# Nanobody substitutions against a Streptomyces YbaB/EbfC family protein

The target is a YbaB/EbfC family nucleoid-associated protein from Streptomyces, and the binder is a nanobody.

Target sequence: MPERESVDFTSLAVQAQQMQDRLSEVQADMAAVEAVGHGGGGLVTATVSGEGRLVALRMDPSVIDPADPETLTDMIIAAVDGAHLAVAKERLKHMTDVTDSIGGIVDRLHRSTSDAGPGVTPVFPSRRERPSAARPTRRQR

Starting binder, the first template: QVQLQESGGGLVQAGGSLRLSCAASGSIVSKRMMTWYRQAPGKQREWVATMRRSGGTLYASSVEGRFTLSRDNAKNTVYLQMNSLKPEDTAVYYCNLVKRGRDYWGQGTQVTVSS

Modelled complex:
Amino acid sequence: MPERESVDFTSLAVQAQQMQDRLSEVQADMAAVEAVGHGGGGLVTATVSGEGRLVALRMDPSVIDPADPETLTDMIIAAVDGAHLAVAKERLKHMTDVTDSIGGIVDRLHRSTSDAGPGVTPVFPSRRERPSAARPTRRQR
Amino acid sequence: QVQLQESGGGLVQAGGSLRLSCAASGSIVSKRMMTWYRQAPGKQREWVATMRRSGGTLYASSVEGRFTLSRDNAKNTVYLQMNSLKPEDTAVYYCNLVKRGRDYWGQGTQVTVSS
């Protein structure tokens, strides 16, 4: 009987490690993002990191008015809030990349277990399609 | 909470004049810095003019001497008088204020200056 039904634990371990490596890489990328928010249409700008730290704050001299500190305070808050929103958008973009990467790993895992076909139901991947081919040997990646 | 509405835009020949209005909801015009911006197609938004809470005014060098800010606190409205208009002034003009950490913008009013 070809190896269509058996589960290749070595291949599963490799693919699990690839998923872990990808997740670690995405986490590092998300922590490294920085984004800028604007207050007063750009008269105040704030830069926030993926870790949530306020990294930079810039203001046009025109908003510095001792007779009106409330306007400056409001513009700073608006800029900081905008920067956090911008960071959140960048982090969501990286989460989409993780979802795509996981889908690819799941698809490869599904094909590997389907080709091996040992009667063990795969725990991780959805069935897609496959080369259920009875290539019993070279096989499996 | 704060609503801003610009008006007064239109098509005008070079050398002409327009007066833009920015009407705000509530009694806020005398209590906040009010700023005009403009954005031409394909370009970044550009600062045009600022009225400080005190009533002092500041202008971008490209419009100084041609544009004049004023306000009517009873009508809760800021005006931008634009004279000696040039084709380069063609843009959507927006007014802005900030209150309680939030930017408020109007919908914009189109100004088109033909040569």

All structures and binding outcomes here are computed, not measured, and may be wrong. Residues are numbered sequentially along each chain, not by an antibody scheme.

**Step 1.** Two substitutions go into CDR3 together, p.Val98Ile and p.Asp103Glu. In the template, Val98 rests against the target's Asp74 and Met75. The Asp103 side chain hydrogen-bonds to the backbone of target Gly40 and Gly41 and lies against Gly39. Evaluated as a pair, this binder is predicted to bind far more weakly than the template, which stays unchanged. No reliable placement is predicted for either new side chain, so there are no new contacts to read. Both replacements are one carbon longer than the originals, and the likely problem is room, though the pair cannot show which one matters.

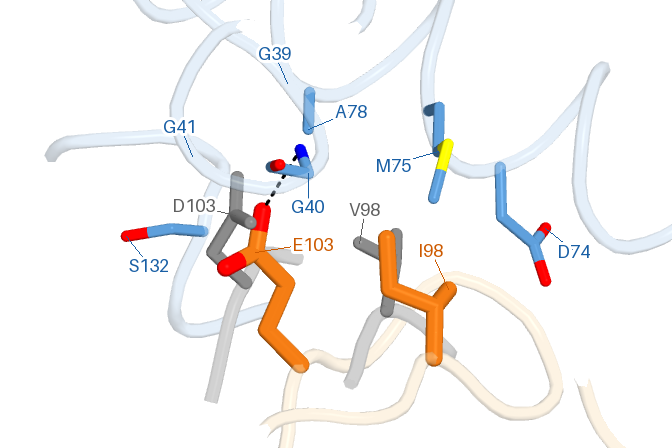
Close-up of p.Val98Ile and p.Asp103Glu near target residues Gly39, Gly40, Gly41, Asp74 and Met75, with the old side chains gray, the new ones orange and the target's residues blue. Throughout, dashed lines are the polar contacts of just the one model drawn; the description keeps to bonds found in a majority of the models.

**Step 2.** The CDR3 substitution p.Asp103Glu is now made alone. As before, the old Asp103 side chain bonds to the backbone of the target's Gly40 and Gly41, beside Gly39. Annotation for p.Asp103Glu: probably a much worse binder. The template stays. Again the model gives no dependable position for the new residue. Glu keeps the negative charge and adds length, so the glycine stretch probably needs the shorter acid.

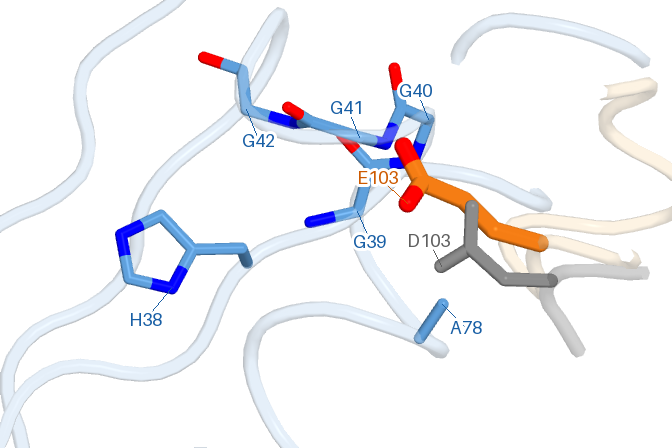
Close-up of p.Asp103Glu, laid onto the earlier design's pose, near target residues Gly39, Gly40 and Gly41.

**Step 3.** Three substitutions are combined: p.Arg52His in CDR2, and p.Val98Leu and p.Arg102Ile in CDR3. The Arg52 side chain hydrogen-bonds to the backbone of target Ser62, lies against that residue and forms a salt bridge with Asp65. Val98 sits on Asp74 and Met75, while Arg102 only grazes Asp74 and Ala78. The interaction made by the triple variant is predicted to lose a great deal of strength against the template, which is kept. None of the three new side chains is placed with confidence. His is shorter than Arg and carries less positive charge, which may cost the hold on Asp65, but the blame cannot be divided among the three.

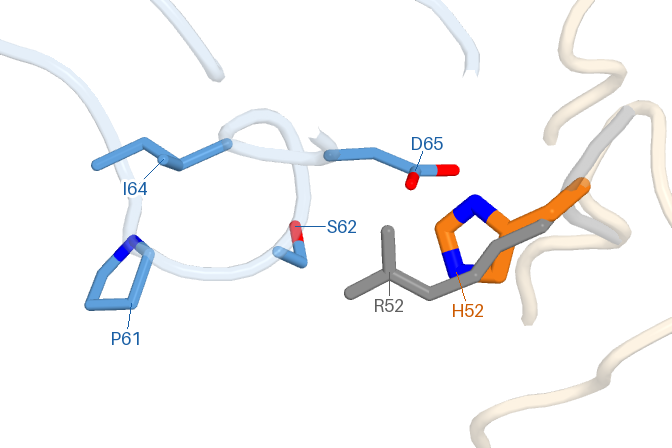
Close-up of p.Arg52His, laid onto the earlier design's pose, near target residues Ser62 and Asp65.

**Step 4.** This step joins p.Arg53Ser and p.Leu58Ile in CDR2 with p.Gly101Asp in CDR3. Arg53 makes a salt bridge with the target's Asp68, and Leu58 rests on Ser62. Gly101 uses its own backbone to hydrogen-bond to Asp74 and to the backbone of Ala78. With all three in place, affinity for the target will probably drop sharply, and the template does not change. The new residues have no trustworthy pose. One plausible cause is that Asp101 brings a negative charge close to the target's own Asp74, but the other two changes could contribute.

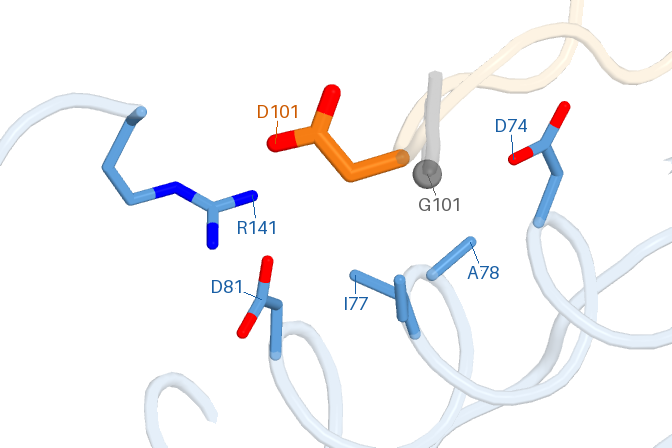
Close-up of p.Gly101Asp near target residues Asp74, Ile77, Ala78 and Asp81.

**Step 5.** Here p.Arg52Glu in CDR2 is paired with p.Arg102Leu in CDR3. Arg52 holds target Asp65 through a salt bridge and the backbone of Ser62 through a hydrogen bond. Arg102 makes only slight contact with Asp74 and Ala78. Evaluated together, the two give a binder predicted to bind far more weakly than the template, which carries on as it was. Neither new side chain settles in a believable position. Glu52 would set a negative charge facing Asp65, so repulsion is a likely part of the loss.

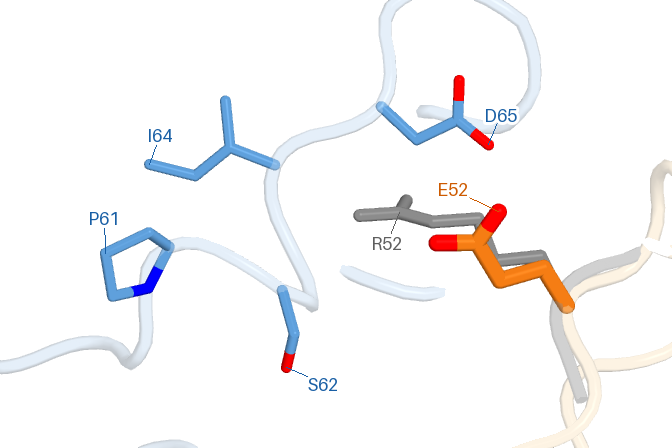
Close-up of p.Arg52Glu, laid onto the earlier design's pose, near target residues Ser62 and Asp65.

**Step 6.** A single CDR2 substitution, p.Arg53Ser, is tried. Arg53 lies against the target's Asp68 and forms a salt bridge with it. Annotation for p.Arg53Ser: probably a neutral change. The template is kept. In the model, Ser53 still touches Asp68 and hydrogen-bonds to it, while the neighboring Arg52 loses its salt bridge with Asp65. A small polar residue can apparently stand in for the charged one here, perhaps because it still offers Asp68 a hydrogen bond.

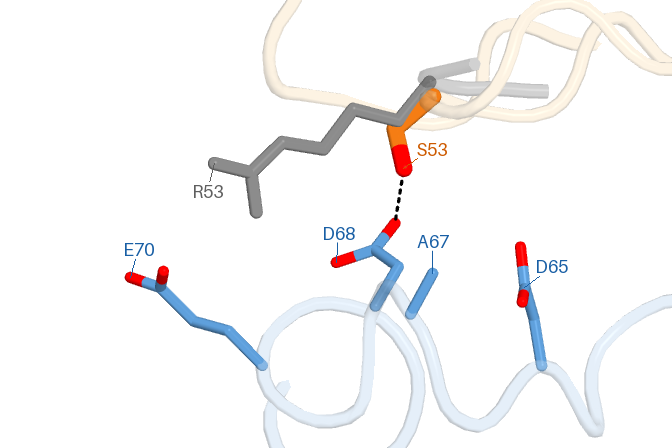
Close-up of p.Arg53Ser near target residues Asp65, Ala67 and Asp68.

**Step 7.** In CDR3, p.Asn96Leu replaces a polar side chain that rests against the target's Gly40. The interaction made by the p.Asn96Leu variant is predicted to gain strength over the template, so Leu96 is carried forward. Leu96 stays against Gly40. Elsewhere, the Arg53 side chain gains a hydrogen bond to the backbone of Ala67, and Arg52 no longer lies on Ser62. Gly40 has no side chain to pair with Asn, so a greasy residue probably suits this contact better.

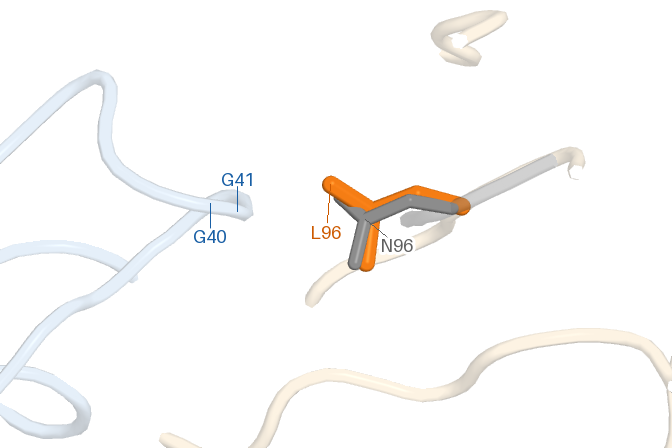
Close-up of p.Asn96Leu near target residues Gly40 and Gly41.

**Step 8.** Two loops change at once, with p.Met33Pro in CDR1 and p.Arg100His in CDR3. Met33 lies against the target's Thr71 and Met75. Arg100 contacts Asp74 through a hydrogen bond from its backbone, not its side chain. With both substitutions, affinity for the target will probably increase, and Pro33 and His100 join the template. Pro33 keeps Thr71 but gives up Met75, and His100 keeps the same backbone hydrogen bond. These contacts do not explain the gain, and the pair does not show which change provides it.

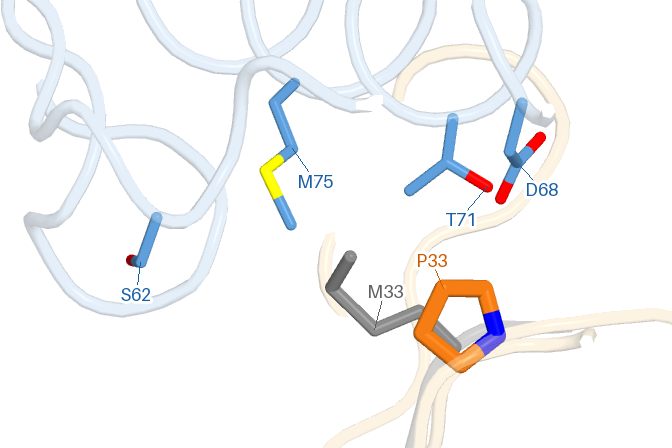
Close-up of p.Met33Pro near target residues Thr71 and Met75.

**Step 9.** The next variant combines p.Pro33Gln in CDR1, p.Arg52Ile in CDR2 and p.Arg102Asp in CDR3. Pro33 sits on target Thr71. Arg52 bonds to the backbone of Ser62 and forms a salt bridge with Asp65, and Arg102 just brushes Asp74 and Ala78. Evaluated as a set, this binder is predicted to bind far more weakly than the template, which remains in use. No new side chain has a confident position. Ile52 cannot pair with the charge on Asp65, which probably hurts, though the other two changes may hurt as well.

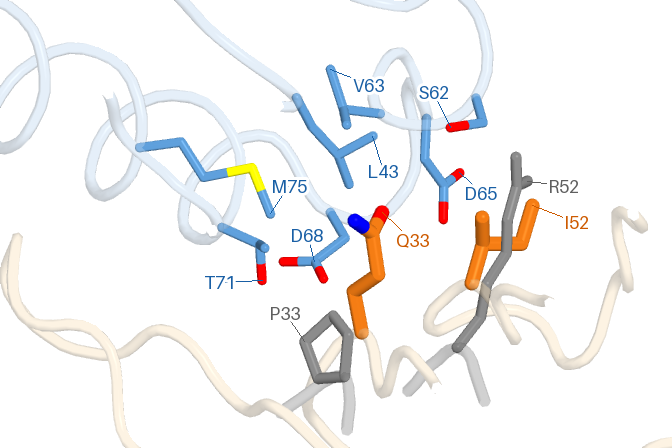
Close-up of p.Pro33Gln and p.Arg52Ile near target residues Ser62, Asp65 and Thr71.

**Step 10.** Three more are grouped: p.Arg52Phe and p.Arg53Pro, side by side in CDR2, and p.His100Gly in CDR3. Arg52 holds Ser62 and Asp65 as before. Arg53 forms a salt bridge with target Asp68 and hydrogen-bonds to the backbone of Ala67, and His100 reaches Asp74 through its backbone. Annotation for the triple variant: probably a much worse binder. The template stands. The model finds no secure pose for the new residues. Two positive charges facing two target acids are gone, which is the likeliest cause.

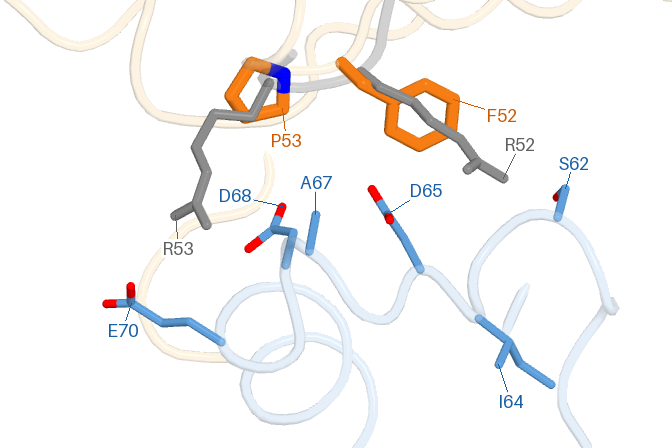
Close-up of p.Arg52Phe and p.Arg53Pro, laid onto the earlier design's pose, near target residues Ser62, Asp65, Ala67 and Asp68.

**Step 11.** This variant carries p.Arg53Lys in CDR2 with p.Leu96Asn and p.His100Glu in CDR3, so position 96 returns to its starting residue. Arg53 holds Asp68 and the backbone of Ala67, Leu96 rests on Gly40, and His100 makes its backbone hydrogen bond to Asp74. The interaction made by this variant is predicted to lose strength against the template, which is retained. Lys53 still lies against Asp68 but without the salt bridge or the bond to Ala67. Asn96 only skims Gly40 and Gly41, and Glu100 keeps the backbone bond. The weaker contact at 96 fits the gain seen with Leu in step 7, but three changes are mixed here.

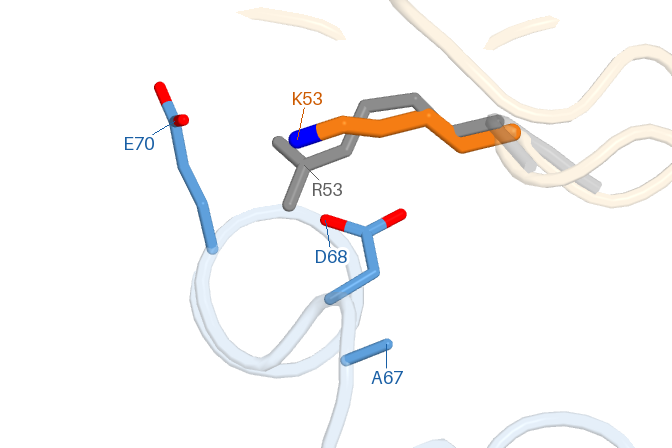
Close-up of p.Arg53Lys near target residues Ala67, Asp68 and Glu70.

**Step 12.** Position 101 in CDR3 is changed alone, by p.Gly101Arg. The backbone of Gly101 hydrogen-bonds to the target's Asp74 and to the backbone of Ala78. In the event of p.Gly101Arg, affinity for the target will probably decrease, and Gly101 stays in the template. Arg101 lies against Asp74 and Ile77, but both backbone hydrogen bonds disappear, along with the one from His100 to Asp74. The bulk of the new side chain probably disturbs this backbone pairing.

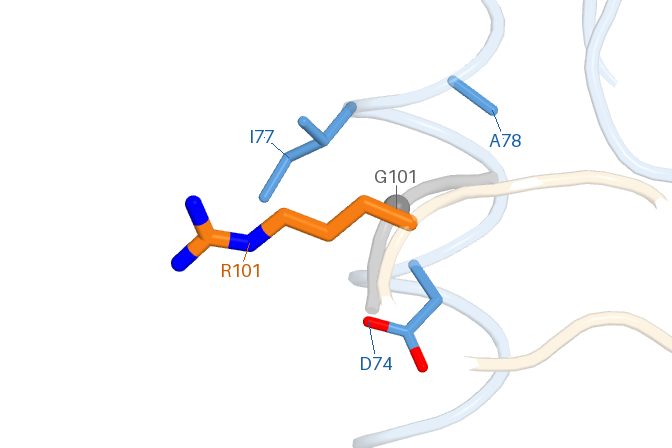
Close-up of p.Gly101Arg near target residues Asp74, Ile77 and Ala78.

**Step 13.** The CDR2 pair p.Arg52Trp and p.Arg53Pro removes both neighboring arginines. Arg52 holds target Asp65 and the backbone of Ser62, while Arg53 holds Asp68 and the backbone of Ala67. Evaluated together, they give a binder predicted to bind far more weakly than the template, which is not replaced. Neither residue is placed reliably. As in step 10, the likely cost is the lost positive charge beside Asp65 and Asp68, and the pair does not separate the two positions.

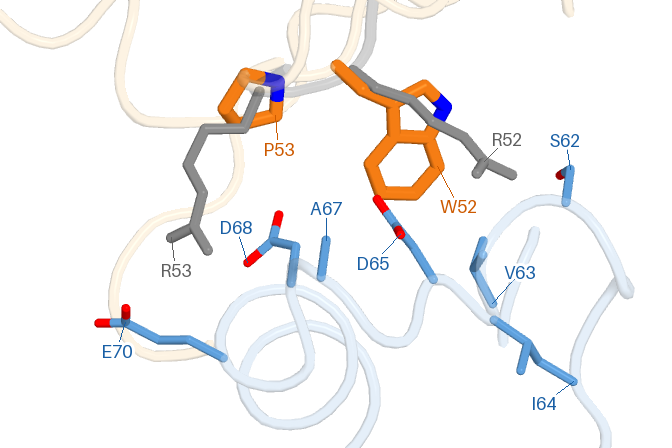
Close-up of p.Arg52Trp and p.Arg53Pro, laid onto the earlier design's pose, near target residues Ser62, Asp65, Ala67 and Asp68.

**Step 14.** In CDR3, p.Val98Thr swaps a nonpolar side chain for a polar one of similar size. Val98 rests on the target's Asp74 and Met75. Annotation for p.Val98Thr: probably a much worse binder. Val98 is kept. Thr98 still touches both Asp74 and Met75, so the listed contacts do not account for so large a loss. The polar group may simply be unwelcome next to Met75.

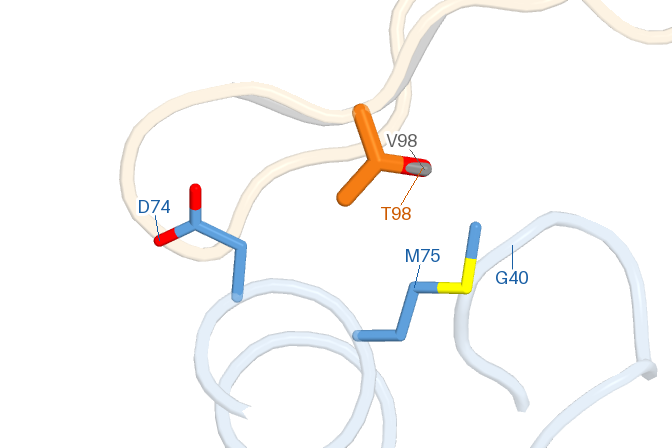
Close-up of p.Val98Thr, with the old binder laid onto the new pose, near target residues Gly40, Asp74 and Met75.

**Step 15.** The same position now receives p.Val98Ile by itself, a nonpolar residue one carbon larger. The old contacts are again Asp74 and Met75 on the target. The interaction made by the p.Val98Ile variant is predicted to lose much of its strength against the template, which holds. No confident placement is available for Ile98. Since Ile is as greasy as Val, its extra size is the probable fault.

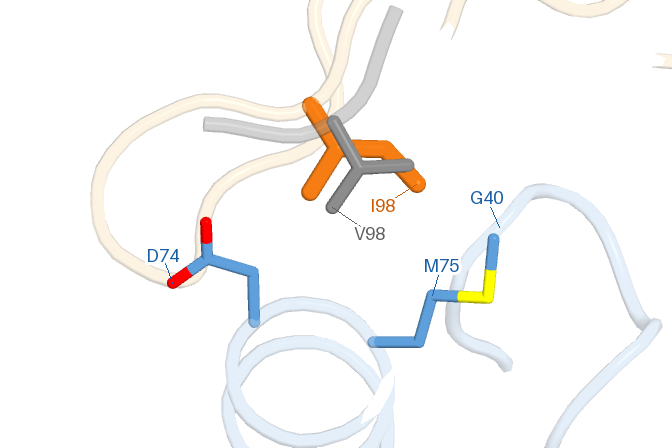
Close-up of p.Val98Ile near target residues Gly40, Asp74 and Met75.

**Step 16.** In CDR2, p.Arg53Trp puts a large aromatic side chain where Arg53 forms a salt bridge with target Asp68 and hydrogen-bonds to the backbone of Ala67. In the event of p.Arg53Trp, affinity for the target will probably fall steeply, and Arg53 remains. Trp53 has only a marginal contact with Asp68, although the binder's Trp47 now reaches Ser62. A bulky, mostly nonpolar group is probably a poor partner for the charged Asp68.

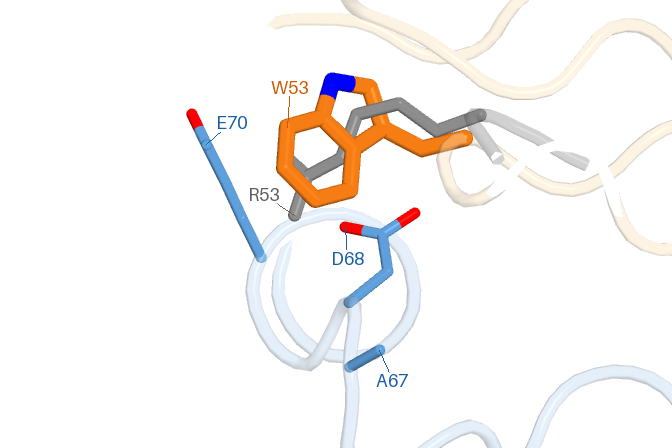
Close-up of p.Arg53Trp near target residues Ala67, Asp68 and Glu70.

**Step 17.** Three substitutions come together: p.Met34Ile in CDR1, and p.Arg53Lys and p.Gly56Glu in CDR2. Arg53 holds Asp68 and the backbone of Ala67, whereas Met34 and Gly56 have no steady contact with the target. Evaluated as a group, this binder is predicted to bind more strongly than the template, and all three are carried forward. Lys53 still rests against Asp68, without the salt bridge or the bond to Ala67, and Ile34 and Glu56 make no steady contact. The contacts do not explain the gain, and none of the three can be credited with it.

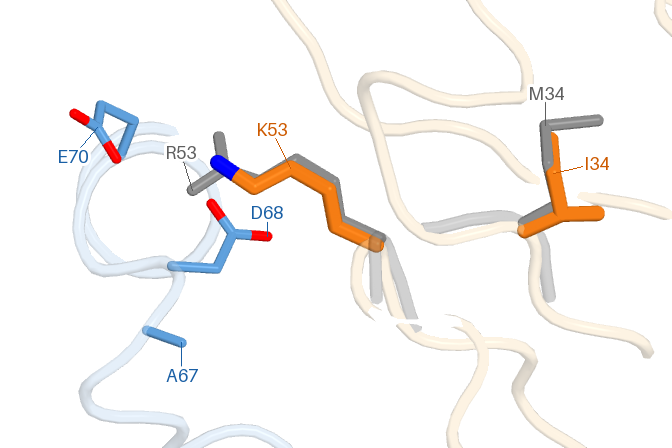
Close-up of p.Arg53Lys and p.Met34Ile near target residues Ala67, Asp68 and Glu70.

**Step 18.** Position 101 in CDR3 is revisited with p.Gly101Lys. Gly101 still makes its two backbone hydrogen bonds, to Asp74 and to Ala78 of the target. Annotation for p.Gly101Lys: probably a neutral change. The template keeps Gly101. Lys101 retains the backbone bond to Asp74 and lies on Ile77, but the bond to Ala78 is gone, as is the salt bridge between Arg52 and Asp65. Trp47 picks up a contact with Leu43. The gains and losses may roughly cancel.

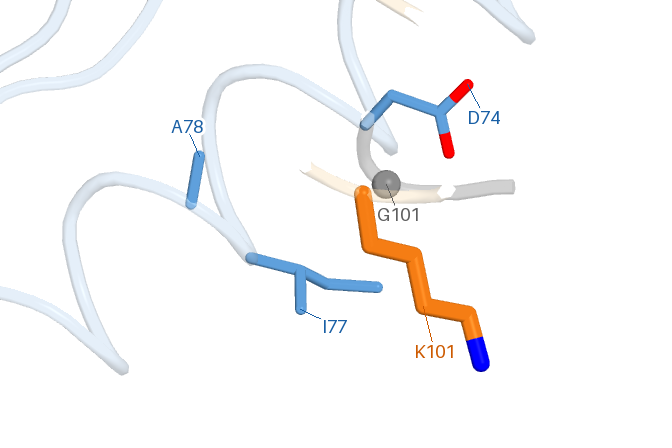
Close-up of p.Gly101Lys near target residues Asp74, Ile77 and Ala78.

The best design overall is the template from step 17. It differs from the start by p.Met33Pro, p.Met34Ile, p.Arg53Lys, p.Gly56Glu, p.Asn96Leu and p.Arg100His, and is predicted to bind far more strongly than the start.

Final binder sequence: QVQLQESGGGLVQAGGSLRLSCAASGSIVSKRPITWYRQAPGKQREWVATMRKSGETLYASSVEGRFTLSRDNAKNTVYLQMNSLKPEDTAVYYCLLVKHGRDYWGQGTQVTVSS

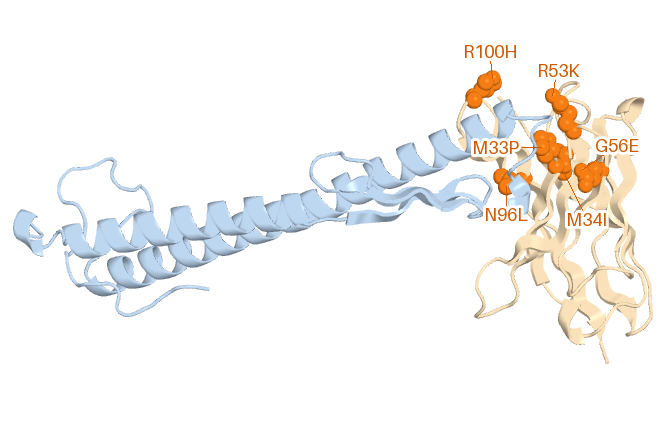
The whole final complex, with the target pale blue, the binder pale orange and the side chains that differ from the start shown as orange spheres.

## What this target wants from a binder

The predictions favor a binder that meets the target's acidic residues with positive charge and its glycine stretch with a short acid and greasy contacts. At position 52, Arg pairs with Asp65 and holds the backbone of Ser62. Every variant that replaces it is predicted to be far worse, though always alongside other changes. Position 53, facing Asp68, is more tolerant: Ser is neutral alone, and Lys is part of the best design, but Trp is best avoided. Arg32, which forms a salt bridge with Asp74, is never varied, so its importance is untested.

In CDR3, position 98 calls for a side chain both nonpolar and no larger than Val, since Thr and Ile each cause a large predicted loss alone. Position 103 needs Asp, because the longer Glu fails there alone. Leu at 96 is favored over Asn against Gly40. At 101, Gly keeps two backbone hydrogen bonds; Lys is tolerated, Arg is worse, and Asp is suspect but was tried only in a group.

The benefits of Pro33 with His100, and of Ile34, Lys53 and Glu56, are predicted only for those groups. Testing each change alone would show which ones matter.